# Fitting a nanobody to an Escherichia coli FimD/PapC C-terminal domain

A site built largely from beta strands poses an awkward chemical problem: a binder must cover its exposed hydrophobic side chains while accommodating the polar groups and acids around them. Here the target is a FimD/PapC C-terminal domain-containing protein from Escherichia coli, possibly a single domain of it, and the binder is a 117-residue nanobody. All structures and binding effects described here are computed estimates, untested by experiment.

Target sequence: VNVGNKAIITLIQKNGEPVQFGSVVTLDSENSINSSIVADQGQVYMSGLPEEDTLIAQWGEEASQKCKTNYKLQNKTAKFSELTLQCQ

Starting nanobody: QVQLVESGGGLVQAGDSLRLSCAASGRTFGFALSGWFRQAPGKERERVASIRDSDGSTDYADSVKGRFTISRDNAKRTLYLQMNTLKPEDTAVYYCAALEIFFGAYWGQGTQVTVSS

In silico complex, binder last:
């Protein structure tokens, strides 16, 4: 019945700057076509999320142009979650 | 609610040019971002070029700077990618994408570009 969770996730790099506008975001643990794109201020809007997973943000092919962060959704009664995560 | 359809792909020789088009149908308000992304076999989908809606600024992957040009015709709701001086490493499925705040990214089904040496 549930099609997965929705979230607005703000991704902040280790240096304190938001993840770049236009970065592709995917999930690590699924053979998933679930992907999105980072908007301004590091915000990414996603749906179909499992309760927890690893997000991978990528803005280039070099290792320094990728980062990862784990998330775990806490509020199961909300229409969507808002999280701010450090992406390393 | 929004559909994106790419066209213009094909098989070409190194050094050739191609122009990709992406037509948007459905809701027609602006997007936060429109862009072209590509995925070669065994690789992750990567940004090729994008336009930020708020100020029209463009951004390009380093590997295509100076060779590819993204443009948009808002009246026709069409996004373009002019690809010049194509190289075999440009071979990929090219996806059009648009980002809508609160709804996330919409992706086209992709168009194959194959560049032979």
């Amino acid at each position: 019945v549930n099609v997965g969770n929705k979230a607005i996730i703000t991704l902040i790099q280790k240096n304190g700057e938001p993840v770049q506008f236009g970065s592709v975001v995917t999930l690590d643990s699924e053979n998933s076509i679930n992907s999105s794109i980072v908007a301004d201020q590091g915000q990414v809007y996603m749906s179909g999320l499992p309760e927890e997973d690893t997000l991978i943000a990528q803005w280039g092919e070099e290792a320094s142009q990728k980062c990862k962060t784990n998330y775990k959704l806490q509020n199961k009664t909300a229409k969507f979650s808002e999280l701010t995560l450090q992406c390393q | 609610q929004v559909q994106l359809v790419e066209s213009g792909g094909g098989l070409v020789q190194a050094g050739d040019s191609l122009r990709l088009s992406c037509a948007a149908s459905g809701r027609t308000f602006g997007f936060a971002l429109s862009g072209w992304f590509r995925q070669a076999p065994g690789k992750e989908r990567e940004r090729v070029a994008s336009i930020r809606d708020s100020d029209g600024s463009t951004d390009y992957a380093d590997s295509v700077k100076g060779r590819f040009t993204i443009s948009r015709d808002n009246a026709k709701r069409t996004l373009y990618l002019q690809m010049n001086t194509l190289k075999p490493e440009d071979t990929a499925v090219y996806y059009c994408a648009a980002l809508e705040i609160f709804f996330g990214a919409y992706w086209g089904q992709g168009t194959q570009v194959t560049v032979s040496s």

Numbering runs sequentially along each chain and follows no antibody scheme. In the starting model, the nanobody's Leu33, Phe37, Leu99, Ala105 and Trp107 gather around target Ile37. Its Leu33 and Arg52 lie against target Phe21, with Arg52 also forming a salt bridge to target Asp40, while Ile101 and Phe102 of CDR3 meet target Tyr45. Each mutant is made from, and compared with, the best design so far, called the reference.

## 1. L99I and A105Y

This CDR3 double mutant is predicted to bind far worse. In the reference, Leu99 rests on target Ile37 and Ala39, and Ala105 on target Ser36 and Ile37. The mutant cannot be placed reliably, so its contacts are unknown. Moving a branch toward the backbone or substituting a ring for a methyl could each disturb the fit.

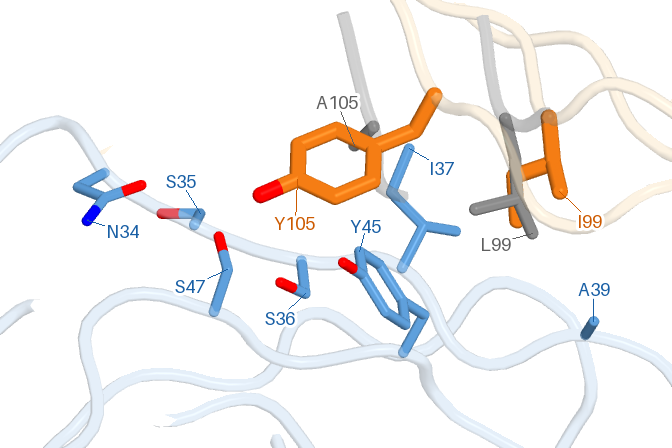
A105Y and L99I near target Ser36, Ile37 and Ala39, with old side chains in gray, new ones in orange and target residues in blue. These views use one predicted model apiece and draw its polar contacts as dashes; some don't hold up in repeat predictions, and the text doesn't count them.

## 2. R52M and F102K

Predicted binding is greatly reduced by R52M with F102K, and the complex becomes uncertain. Methionine cannot reproduce the salt bridge from Arg52 in CDR2 to target Asp40. Lysine puts a charge where Phe102 covers target Ile8 and Tyr45. Either replacement could account for the loss.

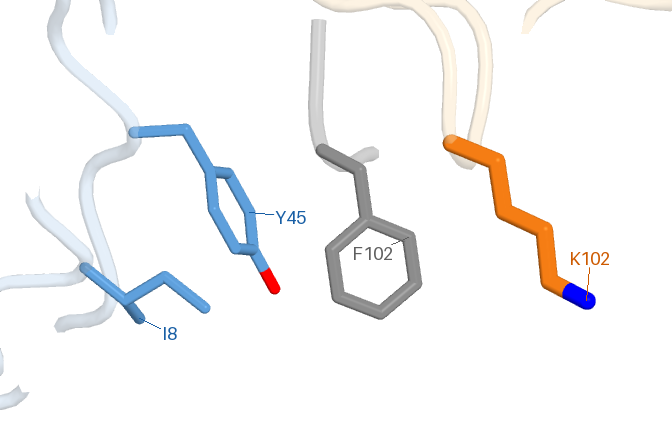
F102K beside target Ile8 and Tyr45, with the mutant laid onto the reference pose.

## 3. I101P and F103V

With these CDR3 replacements, the mutant ranks better and becomes the reference. Pro101 only grazes target Tyr45, which Ile101 contacts more fully, and Val103 brushes the same ring, whereas Phe103 has no steady partner. These contacts do not explain the gain. Proline may help set the loop's shape, but its effect is not isolated.

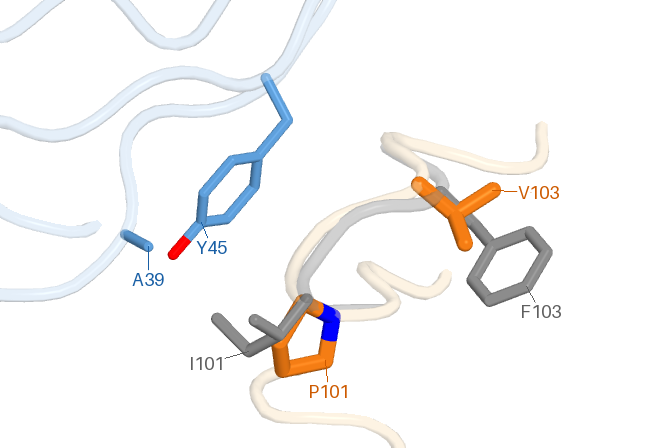
I101P and F103V near target Ala39 and Tyr45.

## 4. P101I and G104R

Restoring isoleucine while introducing Arg104 gives a mutant expected to be a much weaker binder. Ile101 fails to regain a steady target contact. Gly104 lightly touches target Ser36 and Tyr45, and arginine keeps only the marginal Tyr45 contact. Losing both proline and glycine may change the backbone shapes that CDR3 prefers.

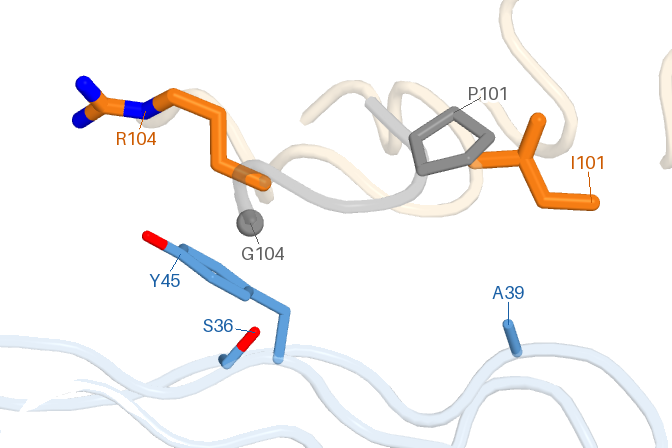
G104R and P101I near target Ser36, Ala39 and Tyr45.

## 5. L33W and L99A

This mutant ranks far worse, with no dependable binding geometry. Leu33 in CDR1 spans target Phe21 and Ile37, and Leu99 spans target Ile37 and Ala39. Enlarging one while trimming the other evidently does not preserve the fit, perhaps because a flat indole cannot fill the space that a separate leucine vacates.

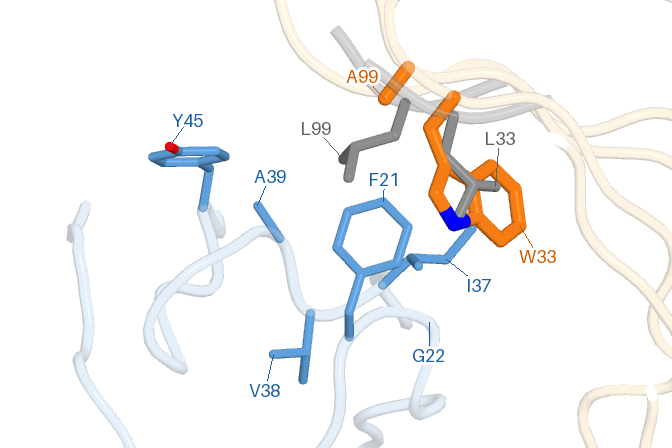
L33W and L99A around target Phe21, Ile37 and Ala39, superposed on the reference pose.

## 6. G104N and A105L

Enlarging these CDR3 neighbors sharply reduces predicted binding and leaves the pose unresolved. In the reference, Gly104 skims target Ser36 and Tyr45, and Ala105 sits against target Ile37. This stretch may have little spare room, which would also fit the earlier Tyr105 and Arg104 mutants.

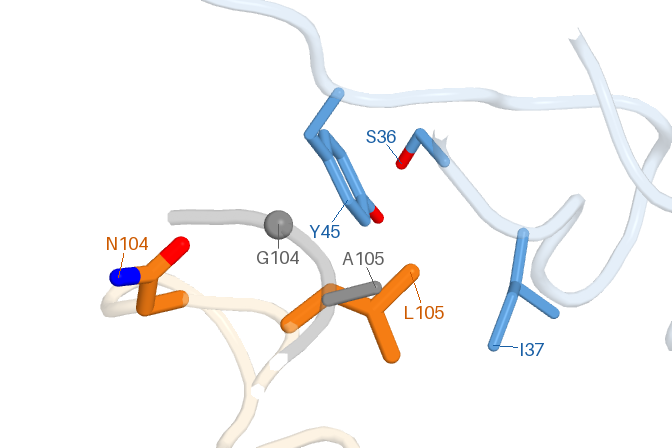
A105L and G104N by target Ser36, Ile37 and Tyr45, laid onto the reference pose.

## 7. R52L and L99G

The R52L and L99G mutant is predicted to bind much worse, and its orientation is uncertain. Leucine offers no charge to pair with target Asp40, while glycine removes the side chain covering target Ile37 and Ala39. Polar and hydrophobic contacts are put at risk together, so their costs cannot be separated.

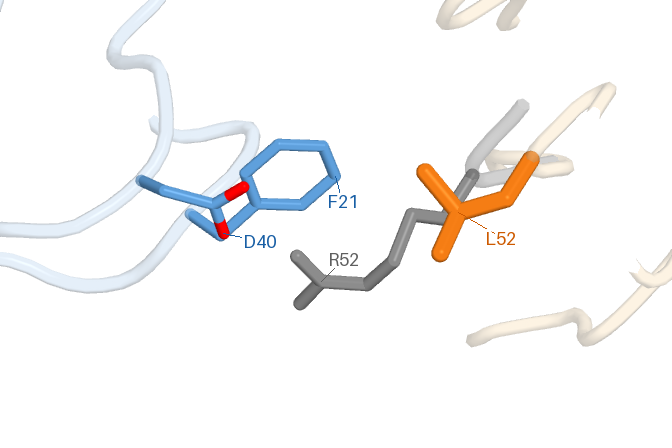
R52L beside target Phe21 and Asp40, overlaid on the reference pose.

## 8. F29D and A32I

Predicted binding is improved by this CDR1 pair, and both replacements are carried forward. Ala32 only just reaches target Phe21, whereas Ile32 settles against target Ala39, and framework Arg47 gains a hydrogen bond to target Gln20. Position 29 has no steady contact before or after. Extra hydrophobic coverage by isoleucine is a plausible explanation, though Asp29 could contribute indirectly.

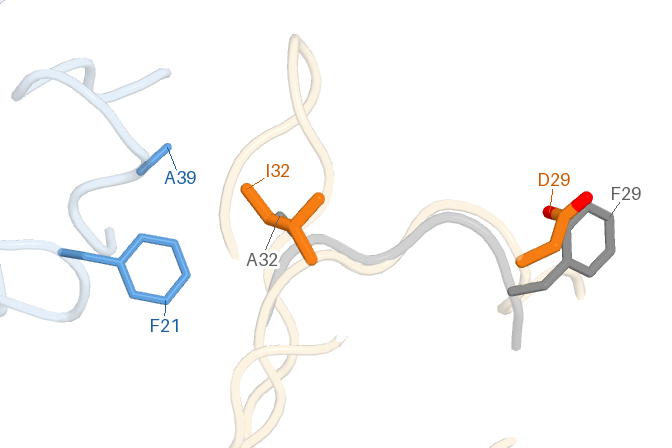
A32I and F29D, with target Phe21 and Ala39.

## 9. F31I and R52K

The mutant combining F31I and R52K ranks far worse. Position 31 makes no steady contact in either form. Lys52 still lies against target Phe21 but loses the salt bridge to Asp40, suggesting that positive charge alone cannot substitute for arginine's reach and forked tip.

Nanobody Ile32 also leaves target Ala39, and Leu33 leaves target Phe21 and Ile37. New contacts from nanobody Ser50, Ser54 and Trp107, to target Phe21, Asp40 and Ser35 respectively, apparently do not compensate.

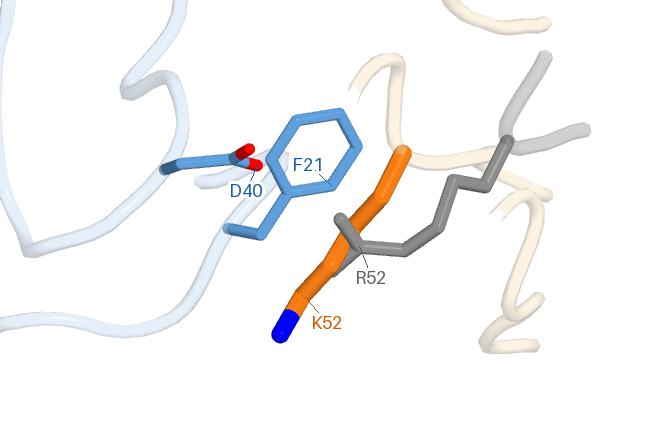
R52K with target Phe21 and Asp40.

## 10. F31I, D53T and D59V

This triple mutant is expected to be a stronger binder and becomes the reference. None of the new side chains holds a steady target contact. The slight touch of Asp59 on target Gln20 disappears, as does a salt bridge from nanobody Lys43 to target Glu61, so contacts do not explain the gain.

Removing acids from CDR2 might ease repulsion from the target's acidic groups. Since F31I is tolerated here, R52K is the likelier cause of the preceding loss.

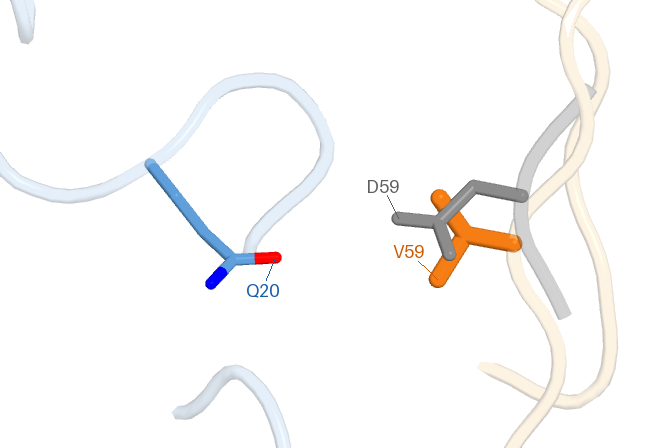
D59V near target Gln20.

## 11. R52I and L99Y

Together, R52I and L99Y are predicted to weaken binding greatly, and no reliable complex emerges. Isoleucine cannot pair with target Asp40 as arginine does. Tyrosine brings a rigid ring and a hydroxyl to leucine's place over target Ile37 and Ala39, where they may fit poorly.

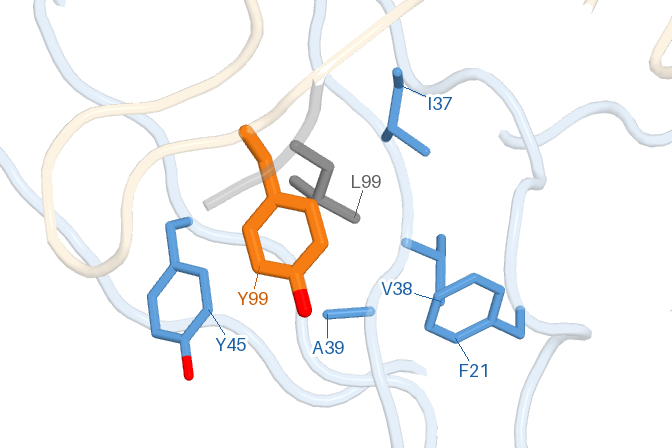
L99Y among target Phe21, Ile37, Val38, Ala39 and Tyr45.

## 12. I32Y, L33W and P101R

This mutant ranks worse, though by a moderate margin. Reference Ile32 now contacts both target Phe21 and Ala39, but Tyr32 only brushes Ala39. Trp33 keeps target Phe21 and loses Ile37, while Arg101 skims the target Tyr45 ring on which proline now rests.

Framework Arg47 loses its hydrogen bond to target Gln20 and its packing against Gly22. Nanobody Lys43 and Glu44 gain contacts around target Gln58 and Glu61, and Glu46 no longer sits close to the like-charged Glu61. Larger side chains seem to trade central packing for peripheral contacts.

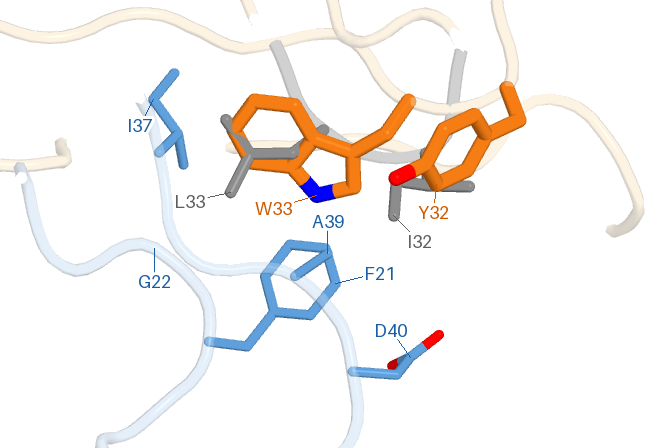
L33W and I32Y near target Phe21, Ile37 and Ala39.

## 13. I32Y, A97M and L99W

These replacements yield a much weaker predicted binder whose placement is unclear. Reference Ile32 and Leu99 share target Ala39, while Ala97 just reaches target Ile37. Enlarging all three probably crowds the patch. Smaller, larger and differently branched residues at 99 have all accompanied large losses, although never as lone replacements.

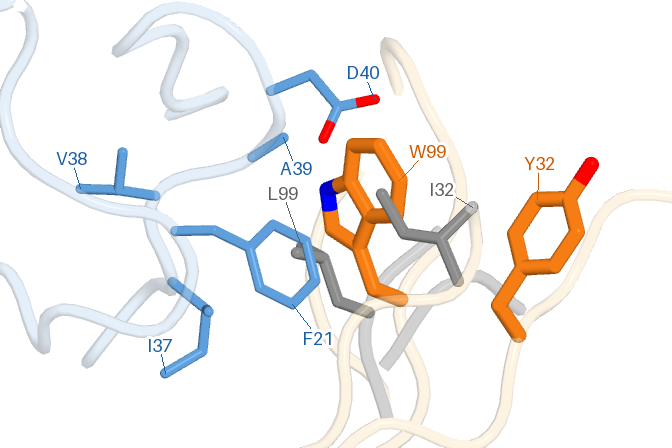
L99W and I32Y around target Phe21, Ile37 and Ala39.

## 14. L33F and V103G

Predicted binding falls steeply with L33F and V103G. Phe33 keeps leucine's contacts with target Phe21 and Ile37 and adds Gly22, and Gly103 grazes target Tyr45 much as valine does. However, nanobody Pro101 and Phe102 both lose their packing against Tyr45. Glycine may loosen CDR3, or the larger ring may displace it.

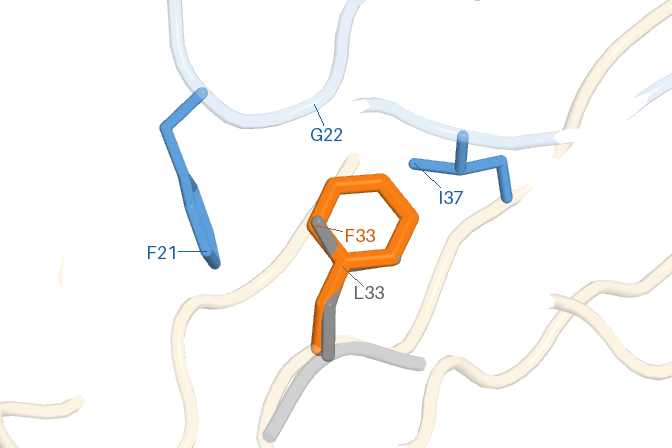
L33F against target Phe21, Gly22 and Ile37.

## 15. F102V and G104M

This CDR3 mutant ranks far below the reference. Val102 loses phenylalanine's contacts with target Ile8 and Tyr45. Met104 does lie against Tyr45, but the pose shifts, taking nanobody Ile32 off target Phe21 and Leu33 off both Phe21 and Ile37.

Nanobody Lys43 gains a salt bridge to target Glu61, Ser50 meets target Phe21, and Thr53 hydrogen-bonds to target Asp40. These additions appear to be a poor exchange for the hydrophobic contacts.

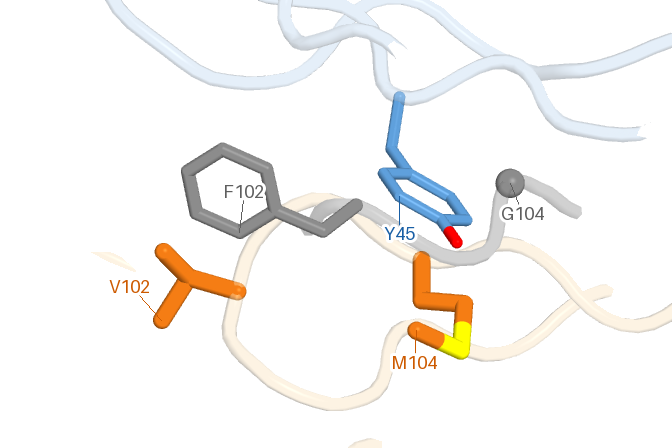
F102V and G104M near target Tyr45, with the old binder laid onto the new pose.

## 16. I32V, L33F and R52I

The mutant carrying these replacements is expected to bind far worse. The shorter Val32 loses target Phe21 and Ala39, while Phe33 retains Phe21 and Ile37. Ile52 still meets Phe21 but cannot bridge to target Asp40. Nanobody Lys43, Glu44 and Trp107 gain contacts with target Glu61, Gln58 and Ser35 respectively, which again seem insufficient.

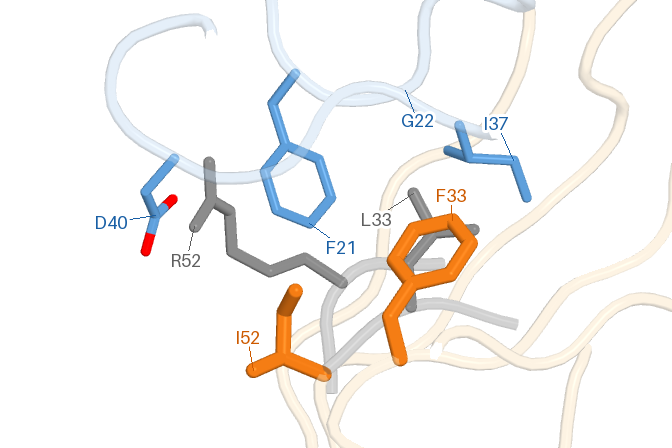
L33F and R52I with target Phe21, Gly22, Ile37 and Asp40.

## 17. I32L, S57I and V59D

Predicted binding is much reduced for this combination. Leu32 holds neither target Phe21 nor Ala39, despite being isoleucine's isomer. Position 57 remains without a steady partner, and the restored Asp59 brushes target Gln20.

Nanobody Arg47 loses its hydrogen bonds to target Gln20 and the Phe21 backbone, and Arg52 loses target Asp40. Altered branching at 32 or the returning acid could be unsettling these interactions.

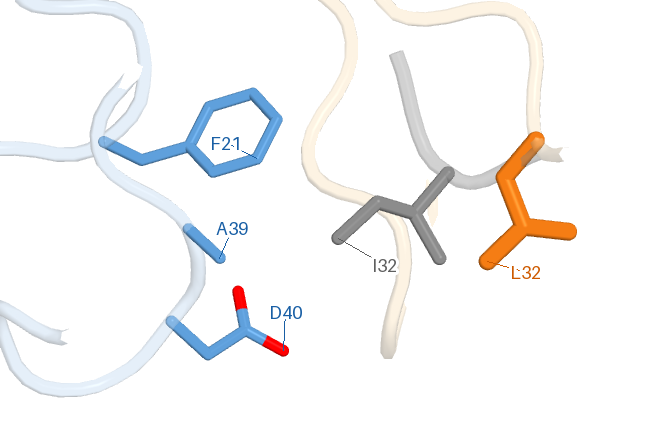
I32L near target Phe21, Ala39 and Asp40.

## 18. L33N and G104D

With L33N and G104D, the mutant ranks far worse and has no trustworthy pose. Asparagine puts a polar amide where leucine covers target Phe21 and Ile37. Aspartate adds bulk and charge where glycine skirts target Ser36 and Tyr45. Both groups would probably be costly to bury.

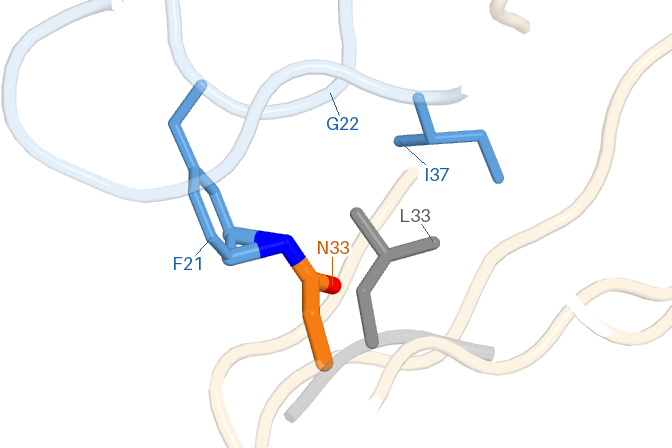
L33N beside target Phe21, Gly22 and Ile37.

## What this target wants from a binder

The best design is mutant 10, which carries F29D, F31I, A32I, D53T, D59V, I101P and F103V. It is predicted to bind far better than the starting nanobody, and its interface is modelled with confidence.

Final nanobody: QVQLVESGGGLVQAGDSLRLSCAASGRTDGIILSGWFRQAPGKERERVASIRTSDGSTVYADSVKGRFTISRDNAKRTLYLQMNTLKPEDTAVYYCAALEPFVGAYWGQGTQVTVSS

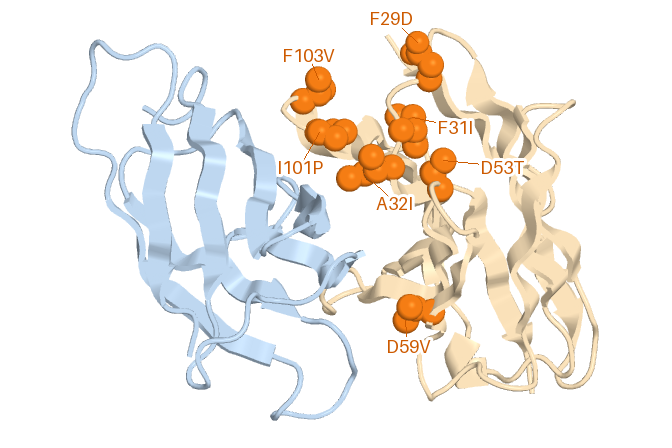
The final complex, with the target in pale blue, the nanobody in pale orange and side chains that differ from the start as orange spheres.

The predictions favor closely fitted aliphatic side chains over target Phe21, Ile37 and Ala39: the nanobody's Ile32, Leu33 and Leu99, with a small Ala105 alongside. Framework Phe37 covers target Val24 and Ile37, and Trp107 adds packing on Ile37 and a hydrogen bond to the target Ser35 backbone. In CDR3, the favored arrangement puts Pro101 against target Tyr45 and aromatic Phe102 across Ile8 and Tyr45, followed by Val103 and Gly104.

Around this core, the models favor arginine at 52, which both lies against target Phe21 and pairs with Asp40. Framework Arg47 hydrogen-bonds to target Gln20 and the backbone of Phe21 and Gly22. Nanobody Arg45 and Ser63 add hydrogen bonds to target Gln58 and Glu61, although Glu46 remains close to that acid. The framework positions are never varied, so their preferences are untested.

The predictions argue against aromatic bulk at 32, 33 or 99, even conservative swaps at 32, 52 or 99, losing the ring at 102, and enlarging 104 or 105. Because every mutant combines replacements, these individual preferences remain inferences. Across the series, preserving the central packing and the arginine contacts appears to matter more than gaining contacts at the rim.